# Design review: an antibody Fv against phosphoribosyl-ATP pyrophosphatase

Target, phosphoribosyl-ATP pyrophosphatase from Spirochaetaceae (possibly a single domain): MIERLYAVIEQRKKDMPEGSYTTHLFNSGMSKIKKKTGEEAIELLLAEDHDEIVSEASDLIYHMLVLLAAADIKPEEIFKELESRE

Starting Fv (H: and L: mark its sequentially numbered heavy and light chains; target residues have no prefix): VH: QVQLVQSGAEVKKPGSSVKVSCKTSGGTFSNIAINWVRQAPGQGPEWMGRVIINSGTTNYAQKFQGRITITADKSTSTAYMELSSLTSEDTAIYYCARLVSDSDSFGIFYWGQGTLVTVSS VL: QSVLTQPPSASGTPGQRVTISCSGSSSKISSDGVNWYQHLPGTAPKLLMSSDNERPSGVPARFSGSKSGTSASLAISGLRSEDEADYYCASVIRITDYYVFGGGTKLTVL

A model of the two together, with the target as the first chain:
């Protein structure tokens, strides 16, 4: 799932289609992407019930992947880093 | 500014097809996407699909897969939505729409005037 | 079935405040919120609110919006007879950019 989501985000970075929230983030730039990622992290910390936690965690993961794509970092690099800590 | 102009109303028989056009202008975005939404009497709006004008790339809602074809002519900034195998349940107003955003806000829909398609025997 | 849930109808008398809700599953209401549209018969839908609470130029201040968790609300204060219309919420699913709509609320002004 994470790899599929990243592939969609990368295609959006390439095509920049009108009407895509992902296009909006890339057009706004890294500073905005980082701000949104921080906002979703705070929303996750404030989430209390099961559905809120799932929703805010999903939003955080999505924005983290957009941040990675904006920095040209593949999720495989993150997975390898985590594996190296095993 | 952003404008969408659609073709006129159509009356169709069951089993036939309809093709609705939508010409757009305005906005600051170069990679325009045209979305198609319909609204049947007494029902909420229903997203049907979209086309990215420059590439012709389409995405269709699963409900319409196999019956819908959306095409684009980038030289005229025009999209076409064709719906086949019509039944009376396809009677609706069909809208084209663009979702436009600025640097701080995402998502303002601009709608065409709508095209009434009536399917009757 | 609509992906976003709205009450099918609402009513009020002139001068009252009416609230129309829009709720979804935990994944349906994006962090940038929903848009609200007014639809009068014979016209194109009109944008009333974007991003939950941003009012476009030309929309009266008596229209306001808010969001809480998985739900959003449109409020109309100082209700007028010309507010009688259908009202829809809409959002965009981030991964697919598919649009999702509420089933609509028919507002009657008594």
């Amino acid at each position: 799932m994470i790899e599929r989501l990243y592939a969609v985000i990368e295609q959006r970075k390439k095509d920049m289609p009108e009407g895509s929230y992902t296009t909006h983030l890339f057009n706004s730039g890294m500073s905005k992407i980082k701000k949104k990622t921080g906002e979703e992290a705070i929303e996750l910390l404030l989430a209390e019930d099961h559905d809120e936690i799932v929703s805010e965690a999903s939003d955080l993961i999505y924005h983290m992947l957009v941040l990675l794509a904006a920095a040209d970092i593949k999720p495989e690099e993150i997975f390898k880093e985590l594996e190296s800590r095993e | 500014q952003v404008q969408l102009v659609q073709s006129g109303a159509e009356v169709k028989k069951p089993g036939s097809s309809v093709k609705v056009s939508c010409k757009t202008s305005g906005g600051t975005f170069s990679n325009i996407a045209i979305n198609w939404v319909r609204q049947a009497p007494g029902q909420g709006p229903e997203w049907m699909g979209r086309v990215i004008i420059n590439s012709g790339t389409t995405n269709y809602a699963q409900k319409f897969q196999g019956r819908i074809t959306i095409t684009a002519d980038k030289s005229t900034s025009t999209a076409y939505m064709e719906l086949s195998s019509l039944t009376s349940e396809d009677t609706a107003i069909y809208y084209c729409a663009r979702l436009v955003s600025d640097s701080d806000s995402f998502g303002i829909f601009y709608w065409g005037q709508g095209t009434l398609v009536t399917v009757s025997s | 079935q609509s992906v976003l849930t709205q009450p099918p109808s609402a009513s009020g008398t002139p001068g009252q405040r009416v609230t129309i809700s829009c709720s979804g599953s935990s994944s349906k209401i994006s962090s940038d919120g929903v848009n609200w549209y007014q639809h009068l018969p014979g016209t194109a839908p009109k944008l009333l609110m974007s991003s939950d609470n941003e009012r476009p130029s030309g929309v009266p201040a008596r229209f306001s919006g808010s969001k809480s968790g998985t739900s959003a609300s449109l409020a109309i204060s100082g209700l007028r007879s010309e507010d009688e219309a259908d009202y829809y919420c809409a959002s965009v699913i981030r991964i697919t950019d598919y649009y999702v709509f509420g089933g609509g609320t028919k507002l009657t002004v008594l």

All structures and binding effects described here, however plausible, were computed rather than measured.

## 1. H:p.Ile32Val, H:p.Leu99Met, H:p.Ser101Thr and H:p.Ser105Leu

H:Ile32 in CDR-H1 grazed Glu18. In CDR-H3, H:Leu99 lay against Gly19 and shared a backbone hydrogen bond with it, while H:Ser101 and H:Ser105 only brushed His24. Carrying these four edits, the binder was predicted to bind far better than the starting design, and it became the best design so far.

H:Thr101 hydrogen-bonded to the Gly19 backbone, packed on Thr23 and His24, and reached Asn27 through its own backbone. H:Met99 kept the packing but lost the backbone bond, and H:Val32 and H:Leu105 stayed peripheral. Elsewhere, L:Val92 settled against Tyr21 and L:Ile95 against Tyr62. Threonine's combination of hydroxyl and methyl groups may have helped, but the gain could not be assigned to any one edit.

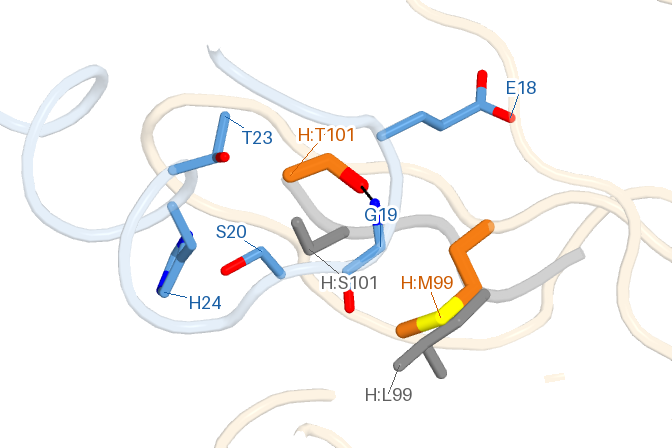
H:p.Ser101Thr and H:p.Leu99Met near Glu18, Gly19, Ser20, Thr23 and His24, with old side chains in gray, new ones in orange and target residues in blue. The close-ups each come from a single predicted structure, whose polar contacts are dashed; only those that persist from model to model count as bonds in the text.

## 2. H:p.Phe29Asp

H:Phe29 in CDR-H1 rested on Met16, Pro17, Glu18 and Thr23. Our calculations indicated that the edit disfavored complex formation with the target, and it was dropped.

The aspartate touched only Glu18, putting two negative charges together. New salt bridges from L:Glu54 to Lys32 and Lys36 did not make up the difference. Trading a broad nonpolar surface for charge repulsion was the likely cost.

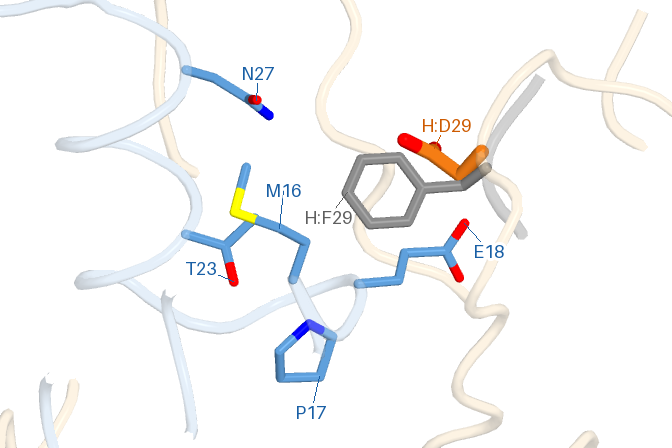
H:p.Phe29Asp beside Met16, Pro17, Glu18 and Thr23.

## 3. H:p.Asp102Gln

H:Asp102 in CDR-H3 made a backbone hydrogen bond to His24. Honestly, the mutant looked like a large step backward in predicted binding, and it was set aside.

The glutamine found no stable contact, and neighboring H:Thr101 lost its hold on Gly19, Thr23 and His24. Since the original bond came from the backbone, the aspartate side chain may have served to shape the loop.

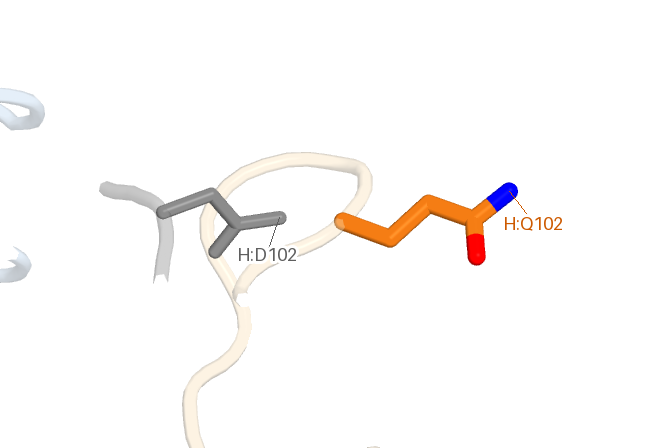
H:p.Asp102Gln, with the old binder laid onto the new pose and no target residue close enough to draw.

## 4. H:p.Phe106Leu

The ring of H:Phe106 in CDR-H3 sat against Gly19, Ser20, Tyr21 and His24, where a target loop runs into a helix. With this edit, the predicted association seemed to deteriorate sharply, so the phenylalanine stayed.

Leucine reached only His24. The contacts of L:Val92 with Tyr21, L:Arg94 with Tyr62 and H:Thr101 with Asn27 also disappeared. A smaller, branched side chain apparently could not cover the same surface as the flat ring, despite being hydrophobic.

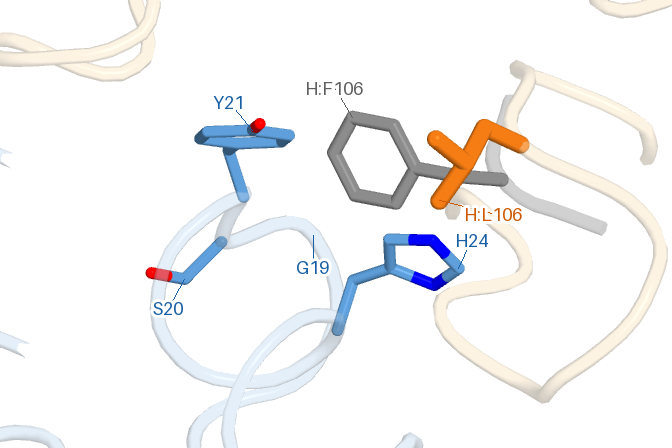
H:p.Phe106Leu beside Gly19, Ser20, Tyr21 and His24.

## 5. H:p.Phe29Leu, H:p.Asn31Ser, H:p.Leu105Lys and L:p.Asp97Tyr

H:Phe29 covered Met16 through Glu18 and Thr23, and H:Leu105 skimmed His24. H:Asn31 packed on Pro17 and hydrogen-bonded to the backbones of Asp15 and Glu18. In CDR-L3, L:Asp97 formed a salt bridge with Arg12 and hydrogen bonds with Ser20 and the Tyr21 backbone. Carrying these edits, the binder was predicted to bind far worse than the best design so far, and none was kept.

The variant could not be placed reliably on the target. Removing the carboxylate at L:97 was a plausible cause, but it could not be separated from the other changes.

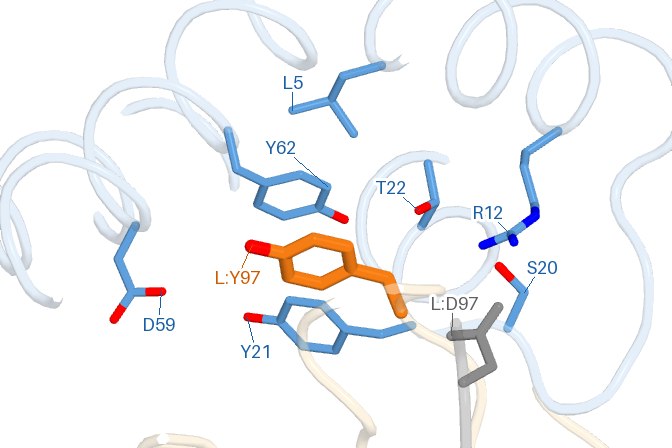
L:p.Asp97Tyr with Arg12, Ser20, Tyr21 and Thr22 among the target residues drawn.

## 6. H:p.Thr101Glu

H:Thr101 linked the Gly19 backbone to Thr23, His24 and Asn27 on the adjoining helix. Our calculations indicated that glutamate here disfavored complex formation, and threonine was retained.

The glutamate packed against His24 and hydrogen-bonded to it, but gave up the other partners. H:Met99 and L:Tyr99 picked up bonds to the Gly19 backbone without rescuing the variant. A long side chain that cannot ordinarily donate a hydrogen bond probably suited this spot less well than a short hydroxyl-bearing one.

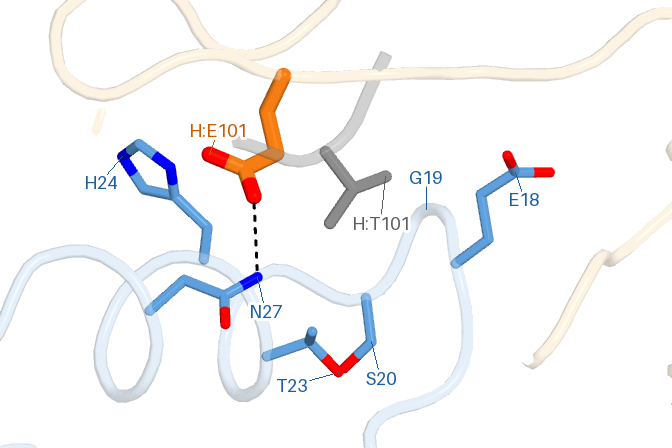
H:p.Thr101Glu near Gly19, Thr23, His24 and Asn27.

## 7. H:p.Val32Gly, L:p.Ser26Tyr, L:p.Ser31Asn and L:p.Asp97Gln

H:Val32 lay at the edge of Glu18. In CDR-L1, L:Ser26 lightly touched Glu52, Ser55, Glu56 and Asp59, while L:Ser31 packed on Glu39 and hydrogen-bonded to Glu40. L:Asp97 held Arg12, Ser20 and Tyr21. Honestly, the predictions made this mutant look like a major step backward, and it was discarded.

No trustworthy binding geometry emerged. As in variant 5, the charge facing Arg12 had been removed, though added bulk in CDR-L1 or a more flexible CDR-H1 could also have been responsible.

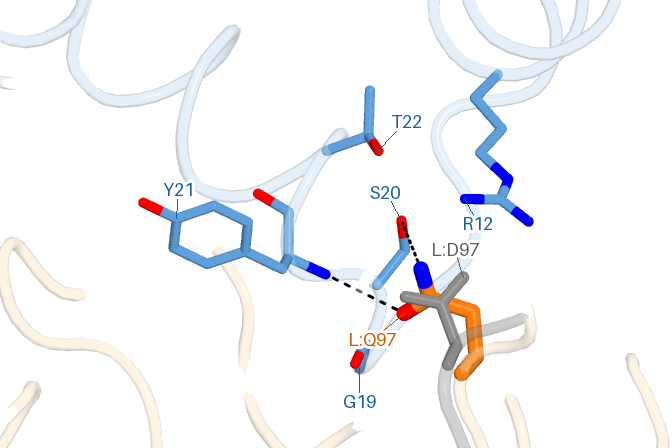
L:p.Asp97Gln near Arg12, Gly19, Ser20, Tyr21 and Thr22.

## 8. H:p.Phe106Trp

This edit enlarged the CDR-H3 ring that lay on Gly19, Ser20, Tyr21 and His24. With tryptophan, the computed association seemed to deteriorate greatly, and the edit was not adopted.

Tryptophan kept the same partners, and L:Asp32 and L:Arg94 even gained packing on Lys36 and His63, respectively. The contacts therefore did not explain the result. Together with variant 4, it suggested a site sensitive to exact size and shape.

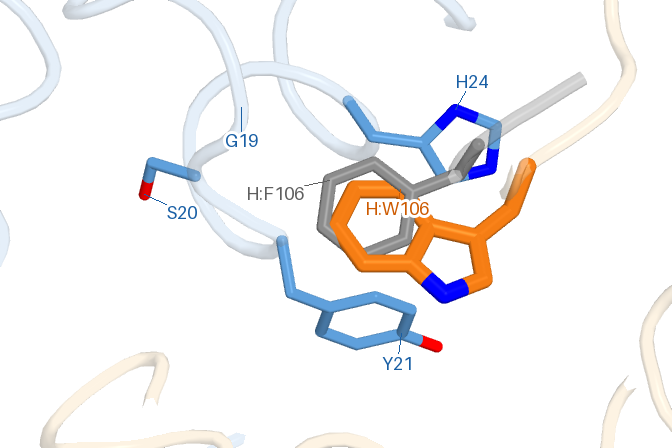
H:p.Phe106Trp against Gly19, Ser20, Tyr21 and His24.

## 9. H:p.Asn31Asp, H:p.Asp102Ser, H:p.Ser103Leu and H:p.Phe106Pro

H:Asn31 engaged Asp15, Pro17 and Glu18. In CDR-H3, the backbone of H:Asp102 bonded to His24 and that of H:Ser103 to Ser28 and Lys32, while H:Phe106 covered Gly19 through Tyr21 and His24. Carrying these edits, the binder was expected to bind far worse, leaving the best design so far unchanged.

Its position on the target was too uncertain to assign contacts. Positions H:102 and H:106 had each proved sensitive alone, and aspartate at H:31 would put a negative charge near Asp15 and Glu18. Any of these might have contributed.

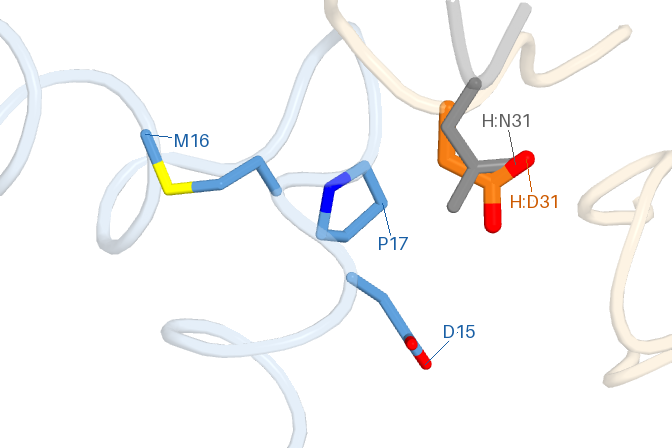
H:p.Asn31Asp beside Asp15, Met16 and Pro17.

## 10. L:p.Arg94Ile

L:Arg94 in CDR-L3 packed on Tyr21 and Tyr62 and formed a salt bridge with Asp59. Our calculations indicated that isoleucine favored complex formation, and this variant became the best design so far.

Isoleucine kept both tyrosine contacts and simply rested against Asp59. The salt bridge was evidently dispensable. Packing against the aromatic rings was probably the position's main job, which isoleucine may have done with a better fit than arginine.

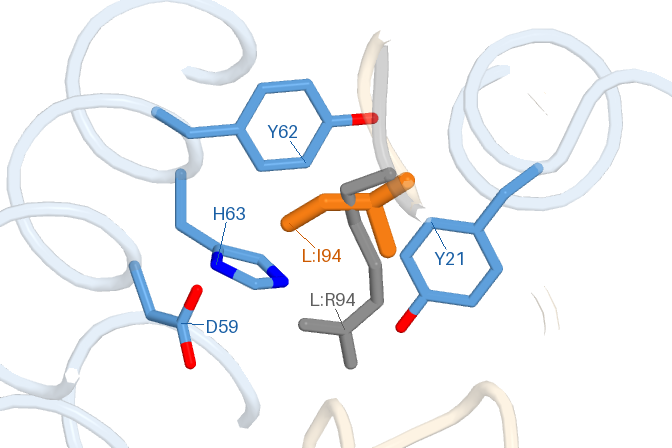
L:p.Arg94Ile among Tyr21, Asp59, Tyr62 and His63.

## 11. H:p.Asp104Arg

H:Asp104 in CDR-H3 had only glancing contact with His24 and Lys32. Honestly, this charge reversal looked like an improvement in predicted binding, and it was carried forward in the best design so far.

The arginine merely brushed His24, and H:Phe29 lost its contact with Met16, so direct contacts offered no explanation. A longer-range attraction to the acid-rich target or a change in loop shape was possible.

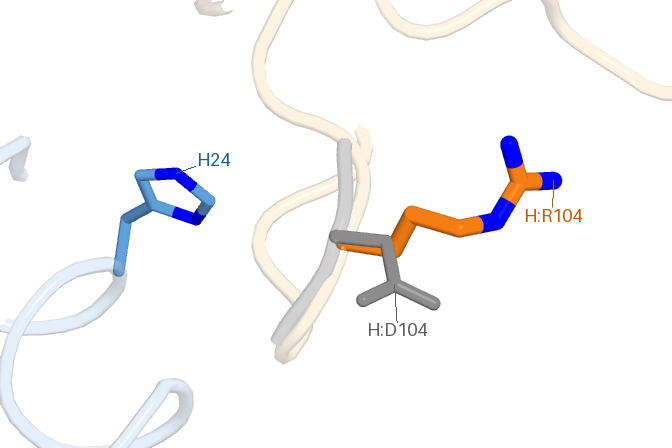
H:p.Asp104Arg near His24.

## 12. L:p.Tyr98Val

L:Tyr98 in CDR-L3 had no lasting contact with the target. With valine in its place, the modelled association seemed to hold, and without a gain the tyrosine was kept.

Valine did not engage the target either. The position probably contributed little to the interface, despite lying next to L:Asp97.

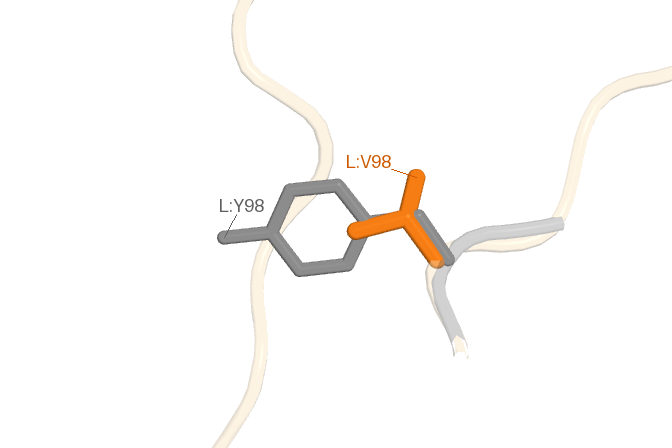
L:p.Tyr98Val, with no target residue near enough to be drawn.

## 13. L:p.Ile94Lys

L:Ile94 lay against Tyr21 and Tyr62. Carrying lysine there, the binder was predicted to bind about as well as the best design so far, which stayed in place.

Lysine preserved both contacts, added packing on His63 and formed a salt bridge with Glu40. Positive charge was thus tolerated, so it was unlikely to be the whole reason arginine had fared worse. The tyrosines seemed to accept either an isoleucine or the hydrocarbon stem of a lysine, and the new salt bridge brought no net benefit.

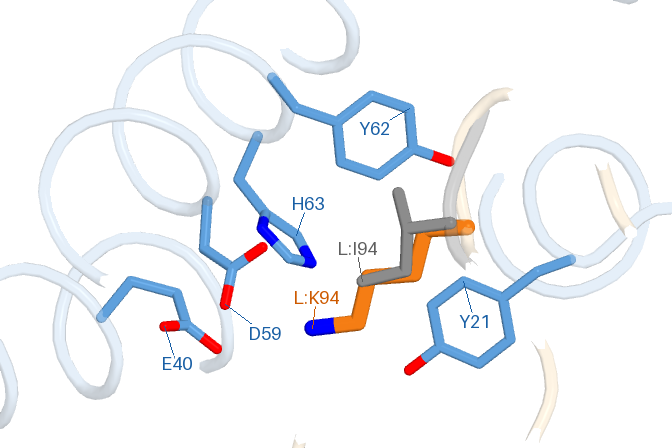
L:p.Ile94Lys among Tyr21, Glu40, Tyr62 and His63.

## 14. L:p.Ile95Val

L:Ile95 in CDR-L3 packed on Leu5 and Tyr62 and made a backbone hydrogen bond to Arg12. Our calculations indicated that the edit was essentially neutral toward complex formation, and isoleucine remained.

Valine, one carbon smaller, kept Leu5 and Arg12 but no longer reached Tyr62. That contact appeared to be worth little at this position.

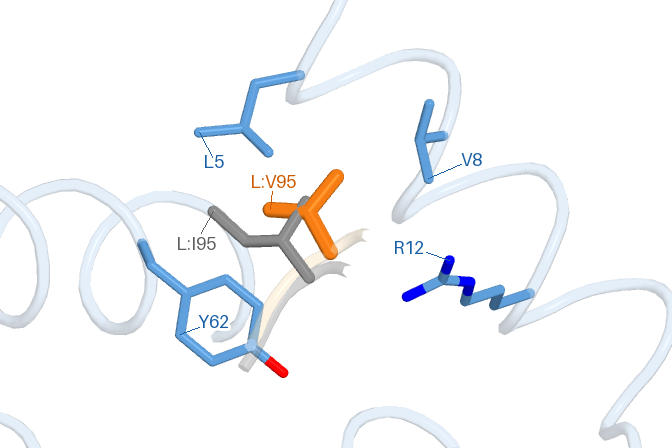
L:p.Ile95Val near Leu5, Val8, Arg12 and Tyr62.

## 15. H:p.Phe106Pro

Proline, previously part of variant 9, now appeared alone in place of the ring spanning Gly19, Ser20, Tyr21 and His24. Honestly, the mutant looked like a severe step backward in computed binding, and it was rejected.

Proline touched only Gly19 and Tyr21. The backbone bonds from H:Thr101, H:Asp102 and H:Ser103 to Asn27, His24 and Ser28 were all lost. Besides covering less surface, proline probably bent CDR-H3 away from the helix. This edit could have been enough to account for variant 9.

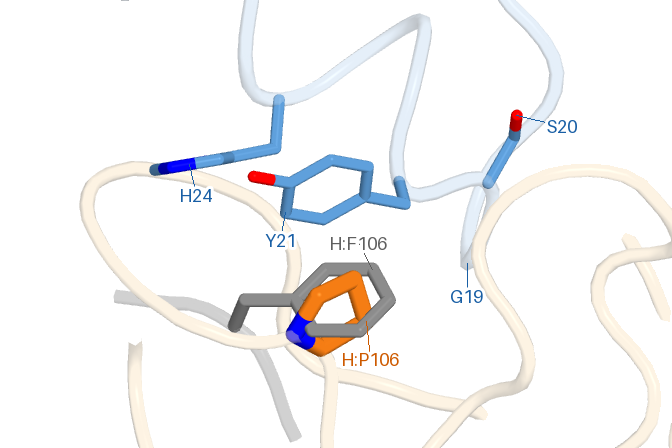
H:p.Phe106Pro beside Gly19, Ser20, Tyr21 and His24.

## 16. H:p.Arg104Ser, L:p.Ser31Ala, L:p.Ile95Arg and L:p.Thr96Ser

H:Arg104 grazed His24, and L:Ser31 hydrogen-bonded to Glu40. L:Ile95 touched Leu5 and Tyr62 and bonded to Arg12 through its backbone, while L:Thr96 brushed Arg12. With these edits, the predicted association seemed to deteriorate substantially, and all four were dropped.

L:Arg95 kept the backbone bond but lost the nonpolar packing and approached the like-charged Arg4. L:Ala31 contacted Asp59 instead of Glu40, and both new serines remained marginal. L:Asp32 also let go of Lys36, and H:Phe106 of Gly19. Repulsion at L:95 and a shifted CDR-L1 were both plausible causes, though neither was isolated.

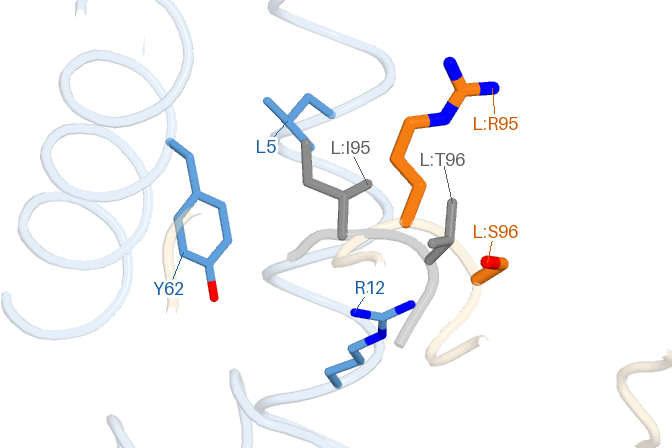
L:p.Ile95Arg and L:p.Thr96Ser near Leu5, Arg12 and Tyr62.

## 17. H:p.Ser103Ile

H:Ser103 in CDR-H3 hydrogen-bonded to Ser28 through its backbone. Carrying isoleucine there, the binder was predicted to bind worse than the best design so far, so serine was retained.

The backbone bond survived and H:Phe29 regained Met16, but L:Asp52 in CDR-L2 lost its salt bridges to Lys32 and Lys36. The bulkier side chain found no packing of its own and may have nudged the binder away from those lysines.

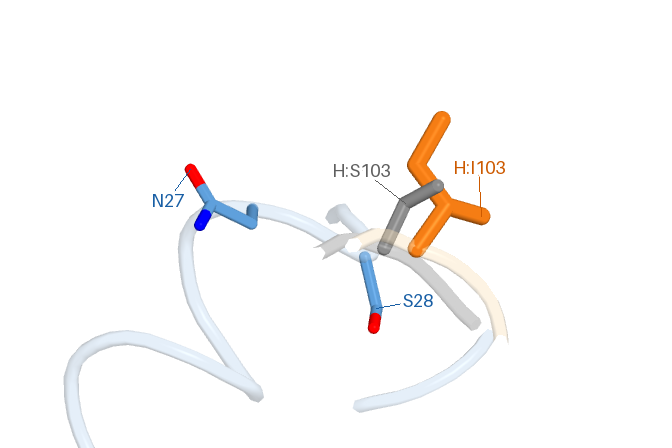
H:p.Ser103Ile beside Asn27 and Ser28.

## 18. H:p.Thr101Val

H:Thr101 hydrogen-bonded to the Gly19 backbone, packed on Thr23 and His24, and bonded to Asn27 through its backbone. Valine has nearly the same shape, with a methyl in place of the hydroxyl. Our calculations indicated that the edit strongly disfavored complex formation, and it was not kept.

The packing and the Asn27 bond persisted, but the Gly19 bond vanished, as did the salt bridges of L:Asp52. Because the shape changed so little, the result pointed to the hydroxyl as an important anchor, consistent with the loss of the same bond in variant 6.

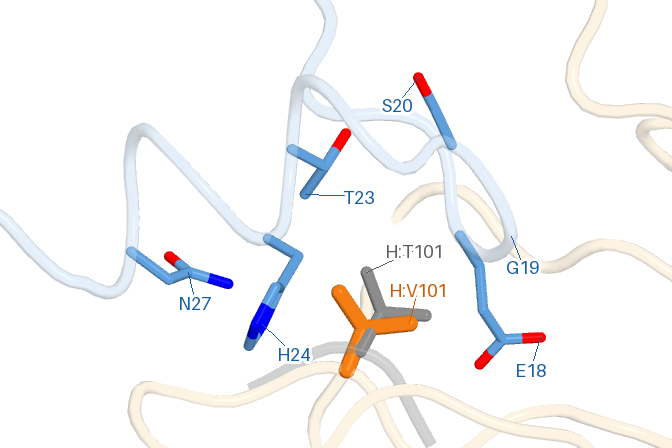
H:p.Thr101Val near Gly19, Thr23, His24 and Asn27.

## The resulting design

The best design overall was variant 11: VH: QVQLVQSGAEVKKPGSSVKVSCKTSGGTFSNVAINWVRQAPGQGPEWMGRVIINSGTTNYAQKFQGRITITADKSTSTAYMELSSLTSEDTAIYYCARMVTDSRLFGIFYWGQGTLVTVSS VL: QSVLTQPPSASGTPGQRVTISCSGSSSKISSDGVNWYQHLPGTAPKLLMSSDNERPSGVPARFSGSKSGTSASLAISGLRSEDEADYYCASVIIITDYYVFGGGTKLTVL

It combined H:p.Ile32Val, H:p.Leu99Met, H:p.Ser101Thr, H:p.Asp104Arg, H:p.Ser105Leu and L:p.Arg94Ile. It was predicted to bind far better than the starting design, with a confidently modelled interface.

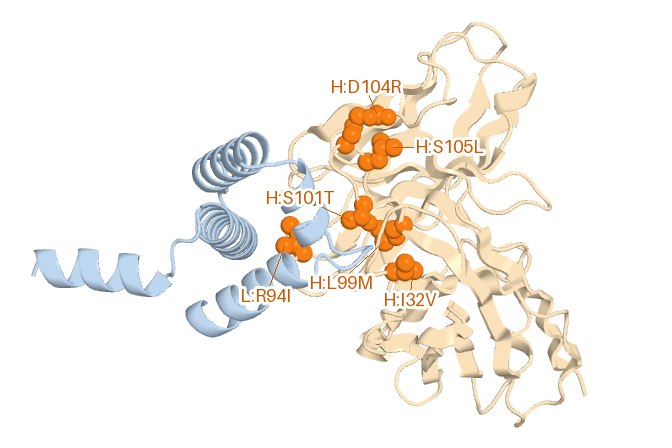
The whole final complex, with the target in pale blue, the binder in pale orange and side chains that differ from the start as orange spheres.

## What this target wants from a binder

The predictions favored a close fit to the target stretch from Pro17 to Ser28. The clearest needs were in CDR-H3: threonine at H:101 to bond with the Gly19 backbone, aspartate at H:102, a small residue such as serine at H:103, and phenylalanine at H:106. Arginine was preferred to aspartate at H:104, for unclear reasons. Phenylalanine at H:29 supplied nonpolar packing, while H:Asn31 and H:Arg98 engaged the loop around Glu18.

On the light chain, the predictions favored isoleucine or lysine at L:94 against Tyr21 and Tyr62, and isoleucine or valine at L:95 against Leu5. L:98 tolerated valine. The favored design also paired L:Asp97 with Arg12, L:Asp32 with Lys36, and L:Asp52 with Lys32 and Lys36. These pairs looked worth preserving, although none was tested by a single edit.

The predictions argued against an acid at H:29 beside Glu18, removing the hydroxyl at H:101, adding bulk at H:103, and replacing the ring at H:106 with anything tried, whether smaller or larger. Arginine at L:95 was also suspect, though seen only alongside other edits. Extra contacts alone were a poor guide, since several variants gained them without any improvement in predicted binding.